# Nanobody design against a RelE/StbE family toxin

The surface covered by this nanobody (VHH) comprises a strand near the target's N-terminus, the helices that follow it and adjoining loops, and it mixes charged and nonpolar side chains. The target is a RelE/StbE family addiction module toxin from Synergistes jonesii.

Target sequence: MGKYSVRLKKSEEKALASFDASTQRAIAAKLLSLAKDPYPQGCKKIHGLKNTWRIRSGNFRIVYAVHEDILLILVIRIGDRKDVYKGM

Starting nanobody: EVQLLESGGGLVQPGGSLRLSCAASGRLFFLYDMGWFRQAPGKGREFVATITARDGSTYYGDSVKGRFTISRDNSKNTAYLQMNSLRAEDTAVYYCAAIVPIGFGSTRPEAYDYWGQGTQVTVSS

The two are predicted to dock like this:
């Protein structure tokens, strides 16, 4: 069973809603899989941020923090690979 | 933003049945944990049922357990509440609610991010 809740910052919820349908479906599938396993194959740790990771969905990246103590995944950024790390 | 629209309320005799529907806007419905709450005159909102997005797990308020069934159809972006063996005390405005993102559902109204406008259910002989 999936153990984690997944929350998006409001800005990222709005961003997801603006993507085309195929991108939305792909990203949503990745978010559902993170609820079951926050460290799937292909995830990479982002140095300098506490327990923060990145996974890929096509050209898009999902940056998320894992709060193991409260079983929460907070999605910090969803974006195209060229833009996702901007301002981080 | 998600919009929720309830339908299916009405007047029904005790022992009767109704099915409520909650249609959600947008394409992200399959990420929403959905819930139903109700409010009778002079009372606060009472938890009725919730169904999770991740695996379809359900939980029910004690007063409706065994009589009501929550379900969802992701292809139609719709959650349902099948209400059987209705009683006078089930008379209330029924509200559909959603939590985005994916979670465990919740029995607490303050955990829900989006709410419908409500549909009246009246159980009267």
């Amino acid at each position: 069973m999936g153990k984690y809740s997944v929350r998006l910052k409001k800005s990222e919820e709005k961003a997801l809603a603006s993507f085309d349908a195929s991108t939305q479906r792909a990203i949503a599938a990745k978010l559902l899989s993170l609820a079951k396993d926050p460290y799937p194959q292909g995830c990479k740790k982002i140095h300098g941020l506490k327990n923060t990771w990145r996974i890929r969905s096509g050209n898009f990246r999902i940056v998320y923090a894992v709060h193991e103590d409260i079983l929460l995944i907070l999605v910090i950024r969803i974006g195209d690979r060229k833009d996702v790390y901007k301002g981080m | 933003e998600v919009q929720l629209l309830e339908s299916g309320g009405g007047l029904v005799q005790p022992g009767g049945s109704l099915r409520l529907s909650c249609a959600a806007s947008g394409r992200l419905f399959f990420l929403y944990d959905m819930g139903w709450f109700r409010q009778a005159p002079g009372k606060g909102r009472e938890f009725v049922a919730t169904i999770t997005a991740r695996d379809g797990s359900t939980y029910y308020g004690d007063s409706v357990k065994g009589r009501f069934t929550i379900s969802r159809d992701n292809s139609k972006n719709t959650a349902y509440l099948q209400m059987n063996s209705l009683r006078a005390e089930d008379t209330a405005v029924y509200y559909c609610a959603a939590i985005v993102p994916i979670g465990f559902g919740s029995t607490r109204p303050e955990a829900y991010d989006y709410w419908g406008q409500g549909t009246q259910v009246t159980v009267s002989s």

All structures and binding effects described here were computed, not measured. A script chose the mutations, and each step was compared with the template, the best design up to that point. Residues are numbered sequentially along each chain, not by an antibody scheme, and all mutations are in the binder.

## 1. L28M and I102S

L28M changed CDR1 and I102S changed CDR3. The starting design had no reliable pose, so neither old residue had assignable contacts. The variant ranked lower. It also lacked a dependable pose, leaving the result unexplained.

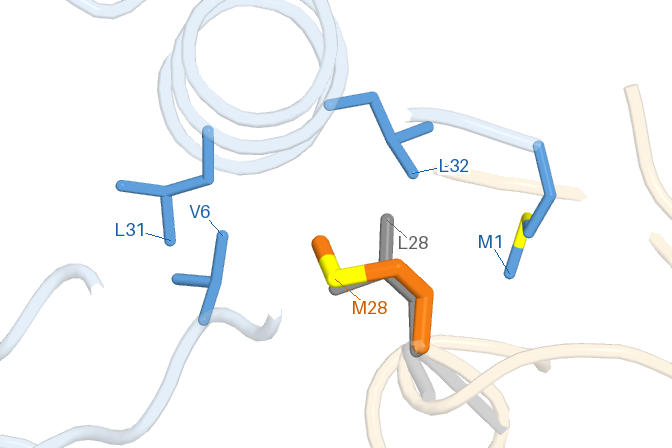
L28M near target M1, V6, L31 and L32, with the old binder laid onto the new pose (old side chain gray, new orange, target residues blue). Throughout, dashed lines are the polar contacts of just the one model drawn; the text goes by what most predictions agree on, which may be fewer bonds.

## 2. L28Y and P101L

Still without known contacts, the starting design received L28Y in CDR1 and P101L in CDR3. This pair ranked lower, and its placement on the target remained uncertain.

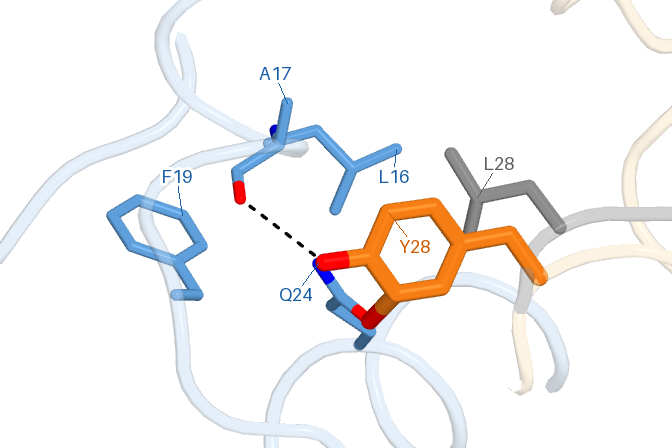
L28Y with target L16, A17, F19 and Q24.

## 3. R27M and P101R

R27M removed a positive charge from CDR1 and P101R added one to CDR3, again at positions without established partners. A lower rank followed, with no trustworthy pose to interpret.

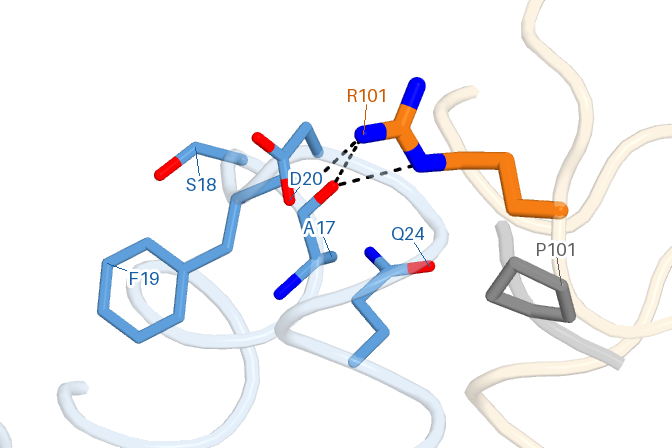
P101R near target A17, S18, F19, D20 and Q24, with the old binder laid onto the new pose.

## 4. P101A and F104R

P101A and F104R replaced two CDR3 residues whose contacts were unknown. The design ranked higher and became the template. A credible pose emerged, with binder A101 against target R7 and binder R104 hydrogen-bonded to the backbone of target K3. Removing proline may have let the loop settle along the strand, though either mutation could have contributed.

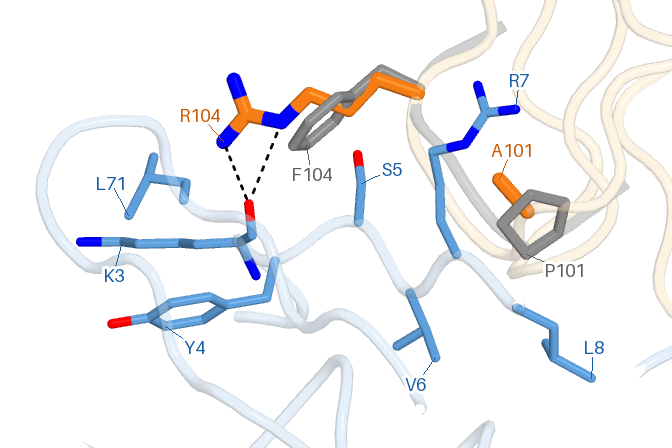
F104R and P101A with target K3 through L8 and L71.

## 5. L28Y and R54W

L28Y replaced a leucine resting on target L16, A17 and Q24. R54W replaced a CDR2 arginine that lay against target G2 and hydrogen-bonded to the backbone of G2 and Y4. The variant ranked far lower and had no reliable pose. Aromatic bulk or the lost hydrogen bonds could have been responsible.

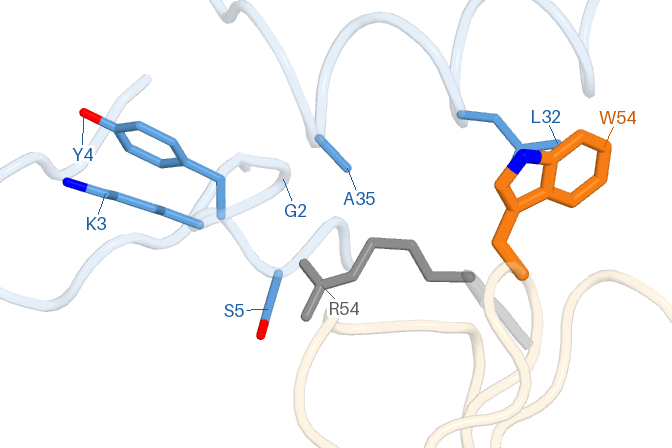
R54W near target G2, K3, Y4, S5, L32 and A35, with the variant laid onto the earlier design's pose.

## 6. Y32E

Y32E replaced a CDR1 tyrosine hydrogen-bonded to target E13. The design ranked far higher and took over as template. Binder E32 made no lasting contact, but binder L28 now met target E13, binder I99 met target R7, and binder D113 formed a salt bridge with target K10. Binder R54 stopped packing against target G2. The benefit was probably indirect, with removal of the ring letting neighboring residues seat differently.

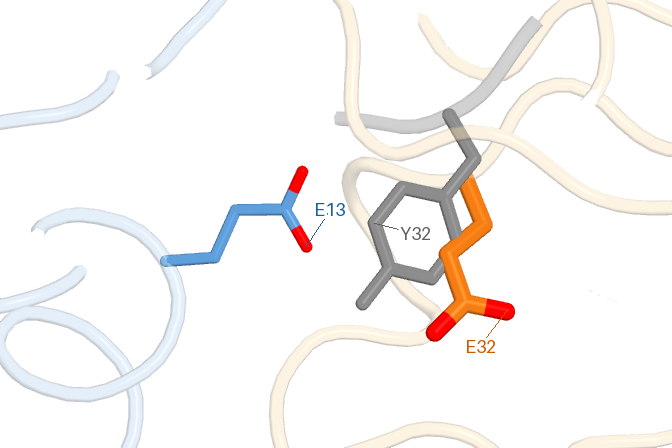
Y32E with target E13.

## 7. R27I and I99Q

R27I removed an arginine that lay against target A17 and hydrogen-bonded to the backbone of A17 and F19. I99Q put a polar residue where isoleucine had touched target R7. Together they ranked far lower, and the pose became uncertain. Isoleucine's side chain cannot hydrogen-bond and glutamine is less suited to nonpolar packing, so either loss was a plausible cause.

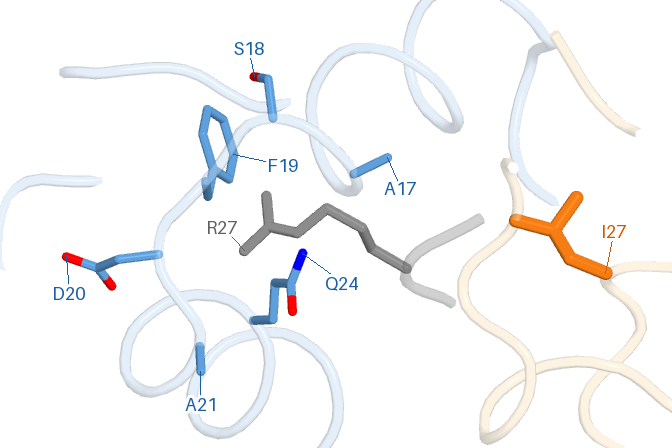
R27I near target A17 through A21 and Q24, with the variant laid onto the earlier design's pose.

## 8. L28I

L28I swapped the leucine contacting target E13, L16 and A17 for its isomer. It ranked far lower. The isoleucine kept target L16 and reached Q24 but left E13 and A17, suggesting that this site depends on shape as well as hydrophobicity.

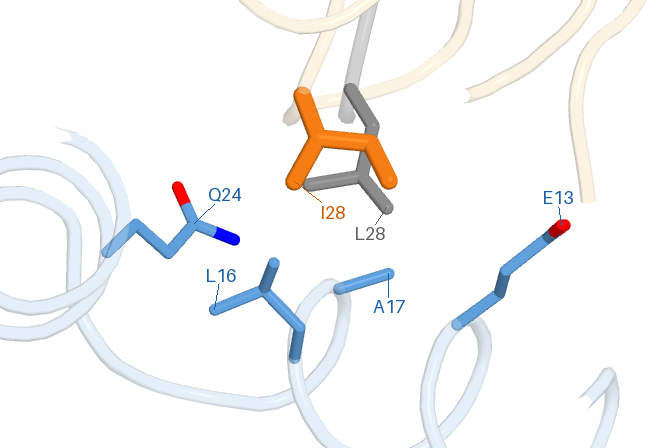
L28I with target E13, L16, A17 and Q24.

## 9. L31Q

Binder L31 in CDR1 sat against target A28 before the mutation L31Q. The result ranked far lower, without a dependable pose. A polar amide was probably a poor partner for the alanine's methyl group.

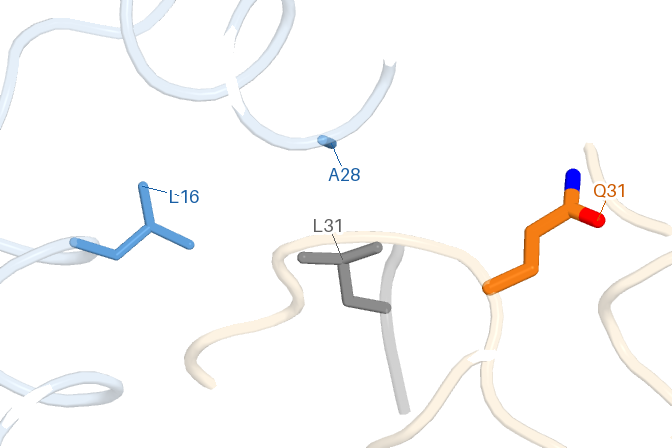
L31Q with target L16 and A28.

## 10. L31M and Y114F

L31M changed the same leucine beside target A28, while Y114F removed a CDR3 hydroxyl hydrogen-bonded to target E13. This combination ranked far lower and could not be placed reliably. The missing hydrogen bond, methionine's different shape or both may have mattered.

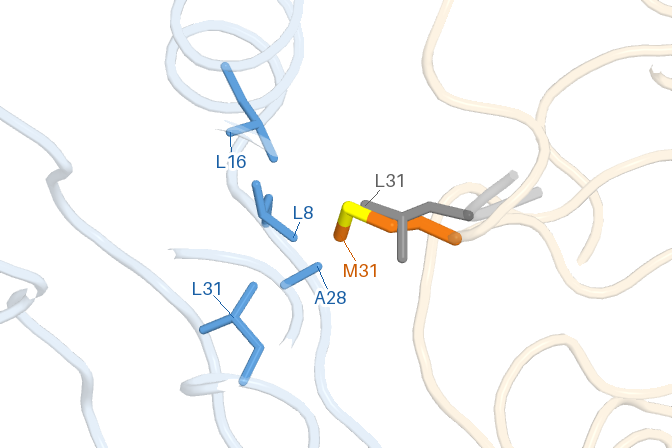
L31M with target L8, L16, A28 and L31.

## 11. I99V and G105R

I99V shortened the side chain touching target R7, and G105R replaced a CDR3 glycine with no stable contact. The pair ranked higher and was carried forward as the template. Binder V99 still touched target R7, while binder R105 found no regular partner. Binder V100 gained a backbone hydrogen bond to target R7, and binder R54 came against target L32. CDR3 may have fitted the strand more closely, but neither mutation was tested alone.

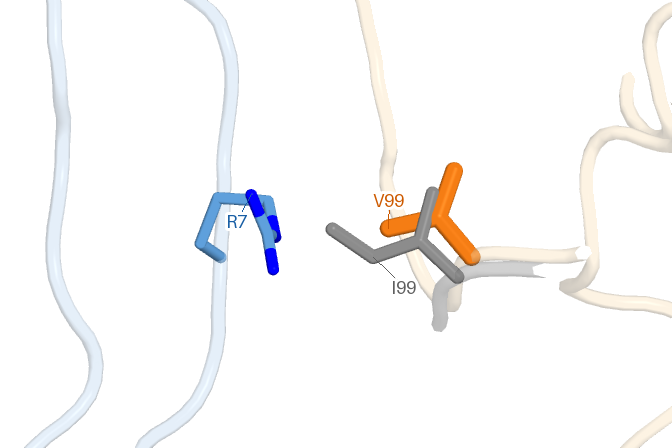
I99V with target R7.

## 12. A101P

A101P restored the original proline where alanine only grazed target V6 and R7. The reversion ranked far lower, and the pose was no longer reliable. Since the alanine made so little contact, proline probably acted by constraining the backbone beside the strand.

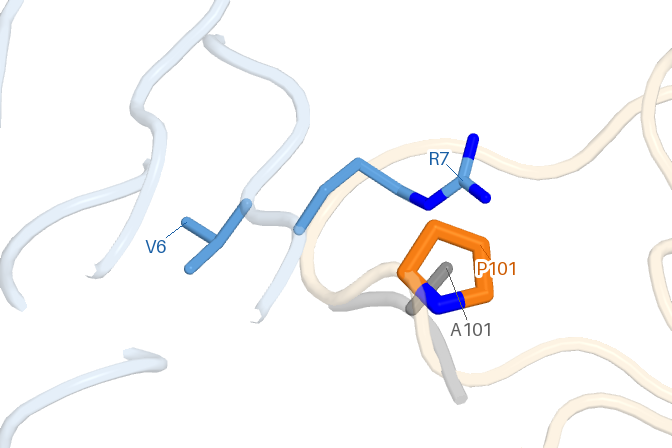
A101P with target V6 and R7.

## 13. F30W and R105V

F30W enlarged a CDR1 ring lying on target Q24, R25 and A28, and R105V replaced an arginine without a regular partner. The rank was essentially unchanged, so the template stayed. Binder W30 kept that packing and added a hydrogen bond to target Q24, while binder V105 made no lasting contact. Binder R104 gained a backbone-to-backbone hydrogen bond with target Y4 and packed against target S5. Both mutated positions seemed tolerant, unless opposing effects canceled.

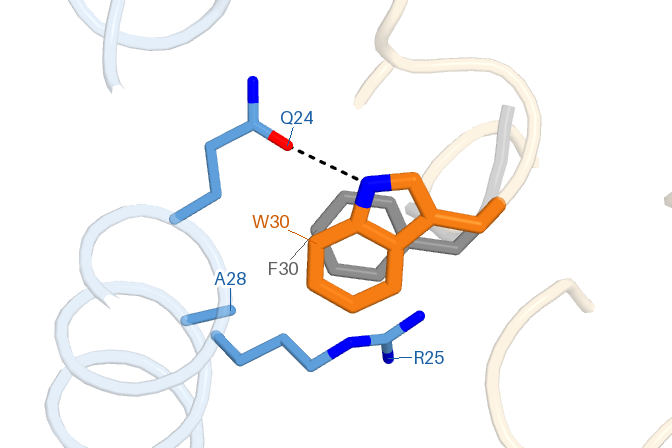
F30W with target Q24, R25 and A28.

## 14. V100Y and A101I

V100Y replaced a valine that touched target E13 and made a backbone hydrogen bond to target R7. A101I replaced the alanine brushing target V6 and R7. The variant ranked far lower, with no credible pose. The larger side chains may have crowded CDR3 off the strand.

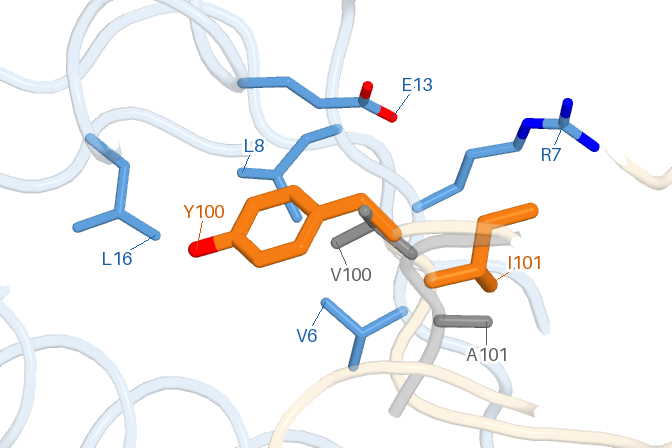
V100Y and A101I with target V6, R7, L8, E13 and L16.

## 15. V100L and R108E

V100L lengthened the valine contacting target R7 and E13, and R108E reversed a CDR3 charge that had no stable partner. A far lower rank resulted. Binder L100 still touched target E13 but lacked the backbone hydrogen bond to R7, and binder E108 remained unengaged. As with tyrosine, extra size at position 100 may have displaced the loop, though the charge reversal could also have contributed.

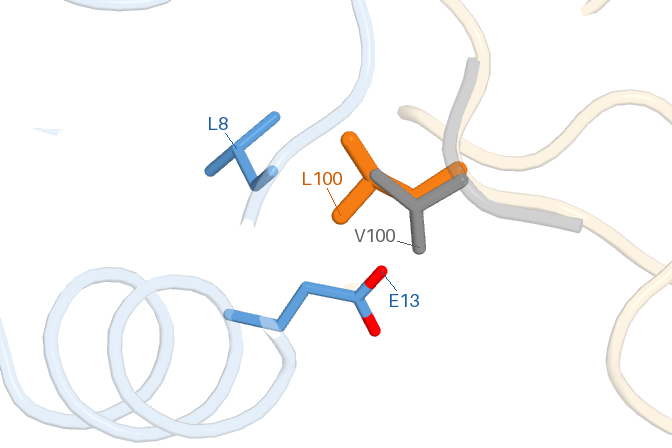
V100L with target L8 and E13.

## 16. R27I

R27I, now alone, removed the arginine that touched target A17 and hydrogen-bonded to the backbone of A17 and F19. It ranked far lower and left the pose uncertain. Those bonds probably anchored CDR1 at the helix end, and their loss could suffice to explain step 7.

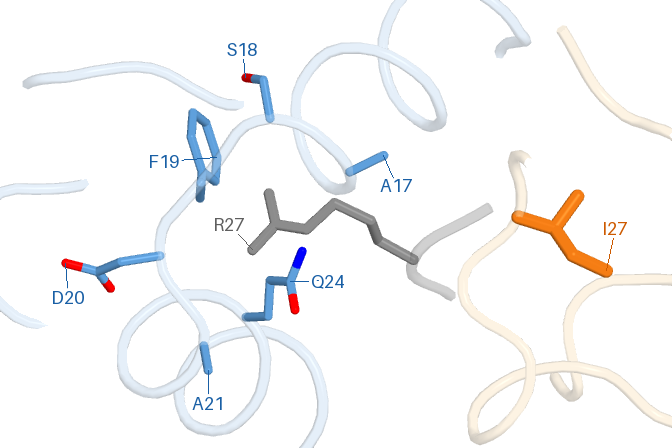
R27I near target A17 through A21 and Q24, with the variant laid onto the earlier design's pose.

## 17. D113Q

D113Q neutralized a CDR3 aspartate that formed salt bridges with target R7 and K10, packed against K10 and lay near the like-charged target E13. The mutant ranked far lower. Binder Q113 only skimmed these residues, and binder V100 lost its backbone hydrogen bond to target R7. The salt bridges apparently outweighed any repulsion from E13.

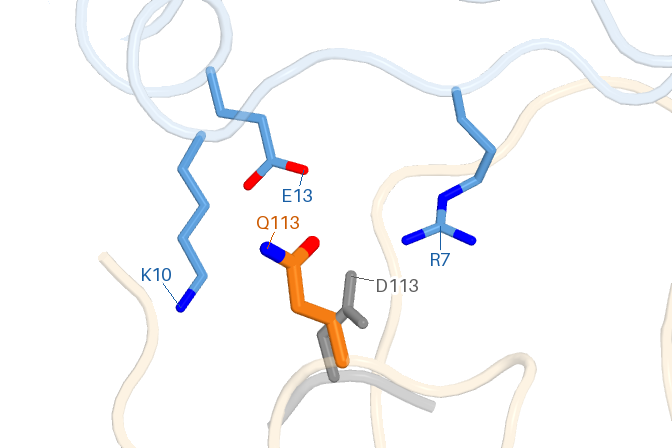
D113Q with target R7, K10 and E13.

## The final design and what the target favors

The best design came from step 11 and carried Y32E, I99V, P101A, F104R and G105R. It ranked far higher than the start, with moderate confidence in its predicted interface.

Final nanobody: EVQLLESGGGLVQPGGSLRLSCAASGRLFFLEDMGWFRQAPGKGREFVATITARDGSTYYGDSVKGRFTISRDNSKNTAYLQMNSLRAEDTAVYYCAAVVAIGRRSTRPEAYDYWGQGTQVTVSS

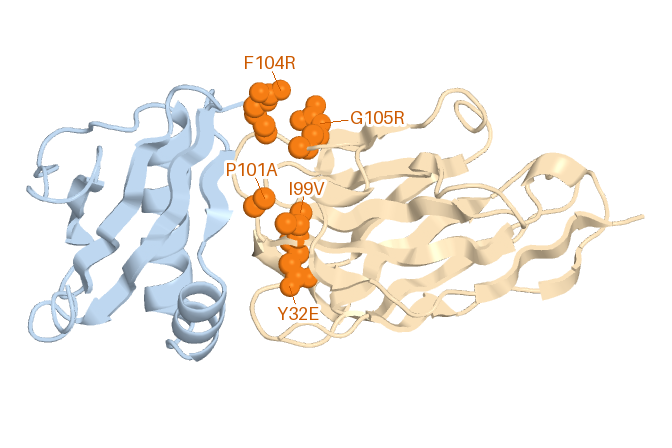
The final complex, with the target pale blue, the binder pale orange and side chains that differ from the start as orange spheres.

On the helices, the predictions favor binder R27 hydrogen-bonding to the backbone of target A17 and F19, and leucines at binder positions 28 and 31, against target E13, L16 and A17 and target A28 respectively. Binder position 30 appears to accept phenylalanine or tryptophan over target Q24, R25 and A28. Binder R54 and I102 cover target L32, with I102 also touching target L31.

Along the strand, they favor compact residues at binder positions 99 to 101, with backbone hydrogen bonds from binder V100 to target R7 and binder I102 to target V6. Binder D113 supplies the negative charge for target R7 and K10, and binder Y114 offers a hydroxyl to target E13. Binder position 32 did better as glutamate than tyrosine, despite making no lasting contact.

The predictions argue against proline at binder position 101, isoleucine at 27 or 28, glutamine at 31 and neutralizing 113. Enlarging 100 or 101 and removing the hydroxyl at 114 also look unfavorable, though these were tested only alongside other mutations.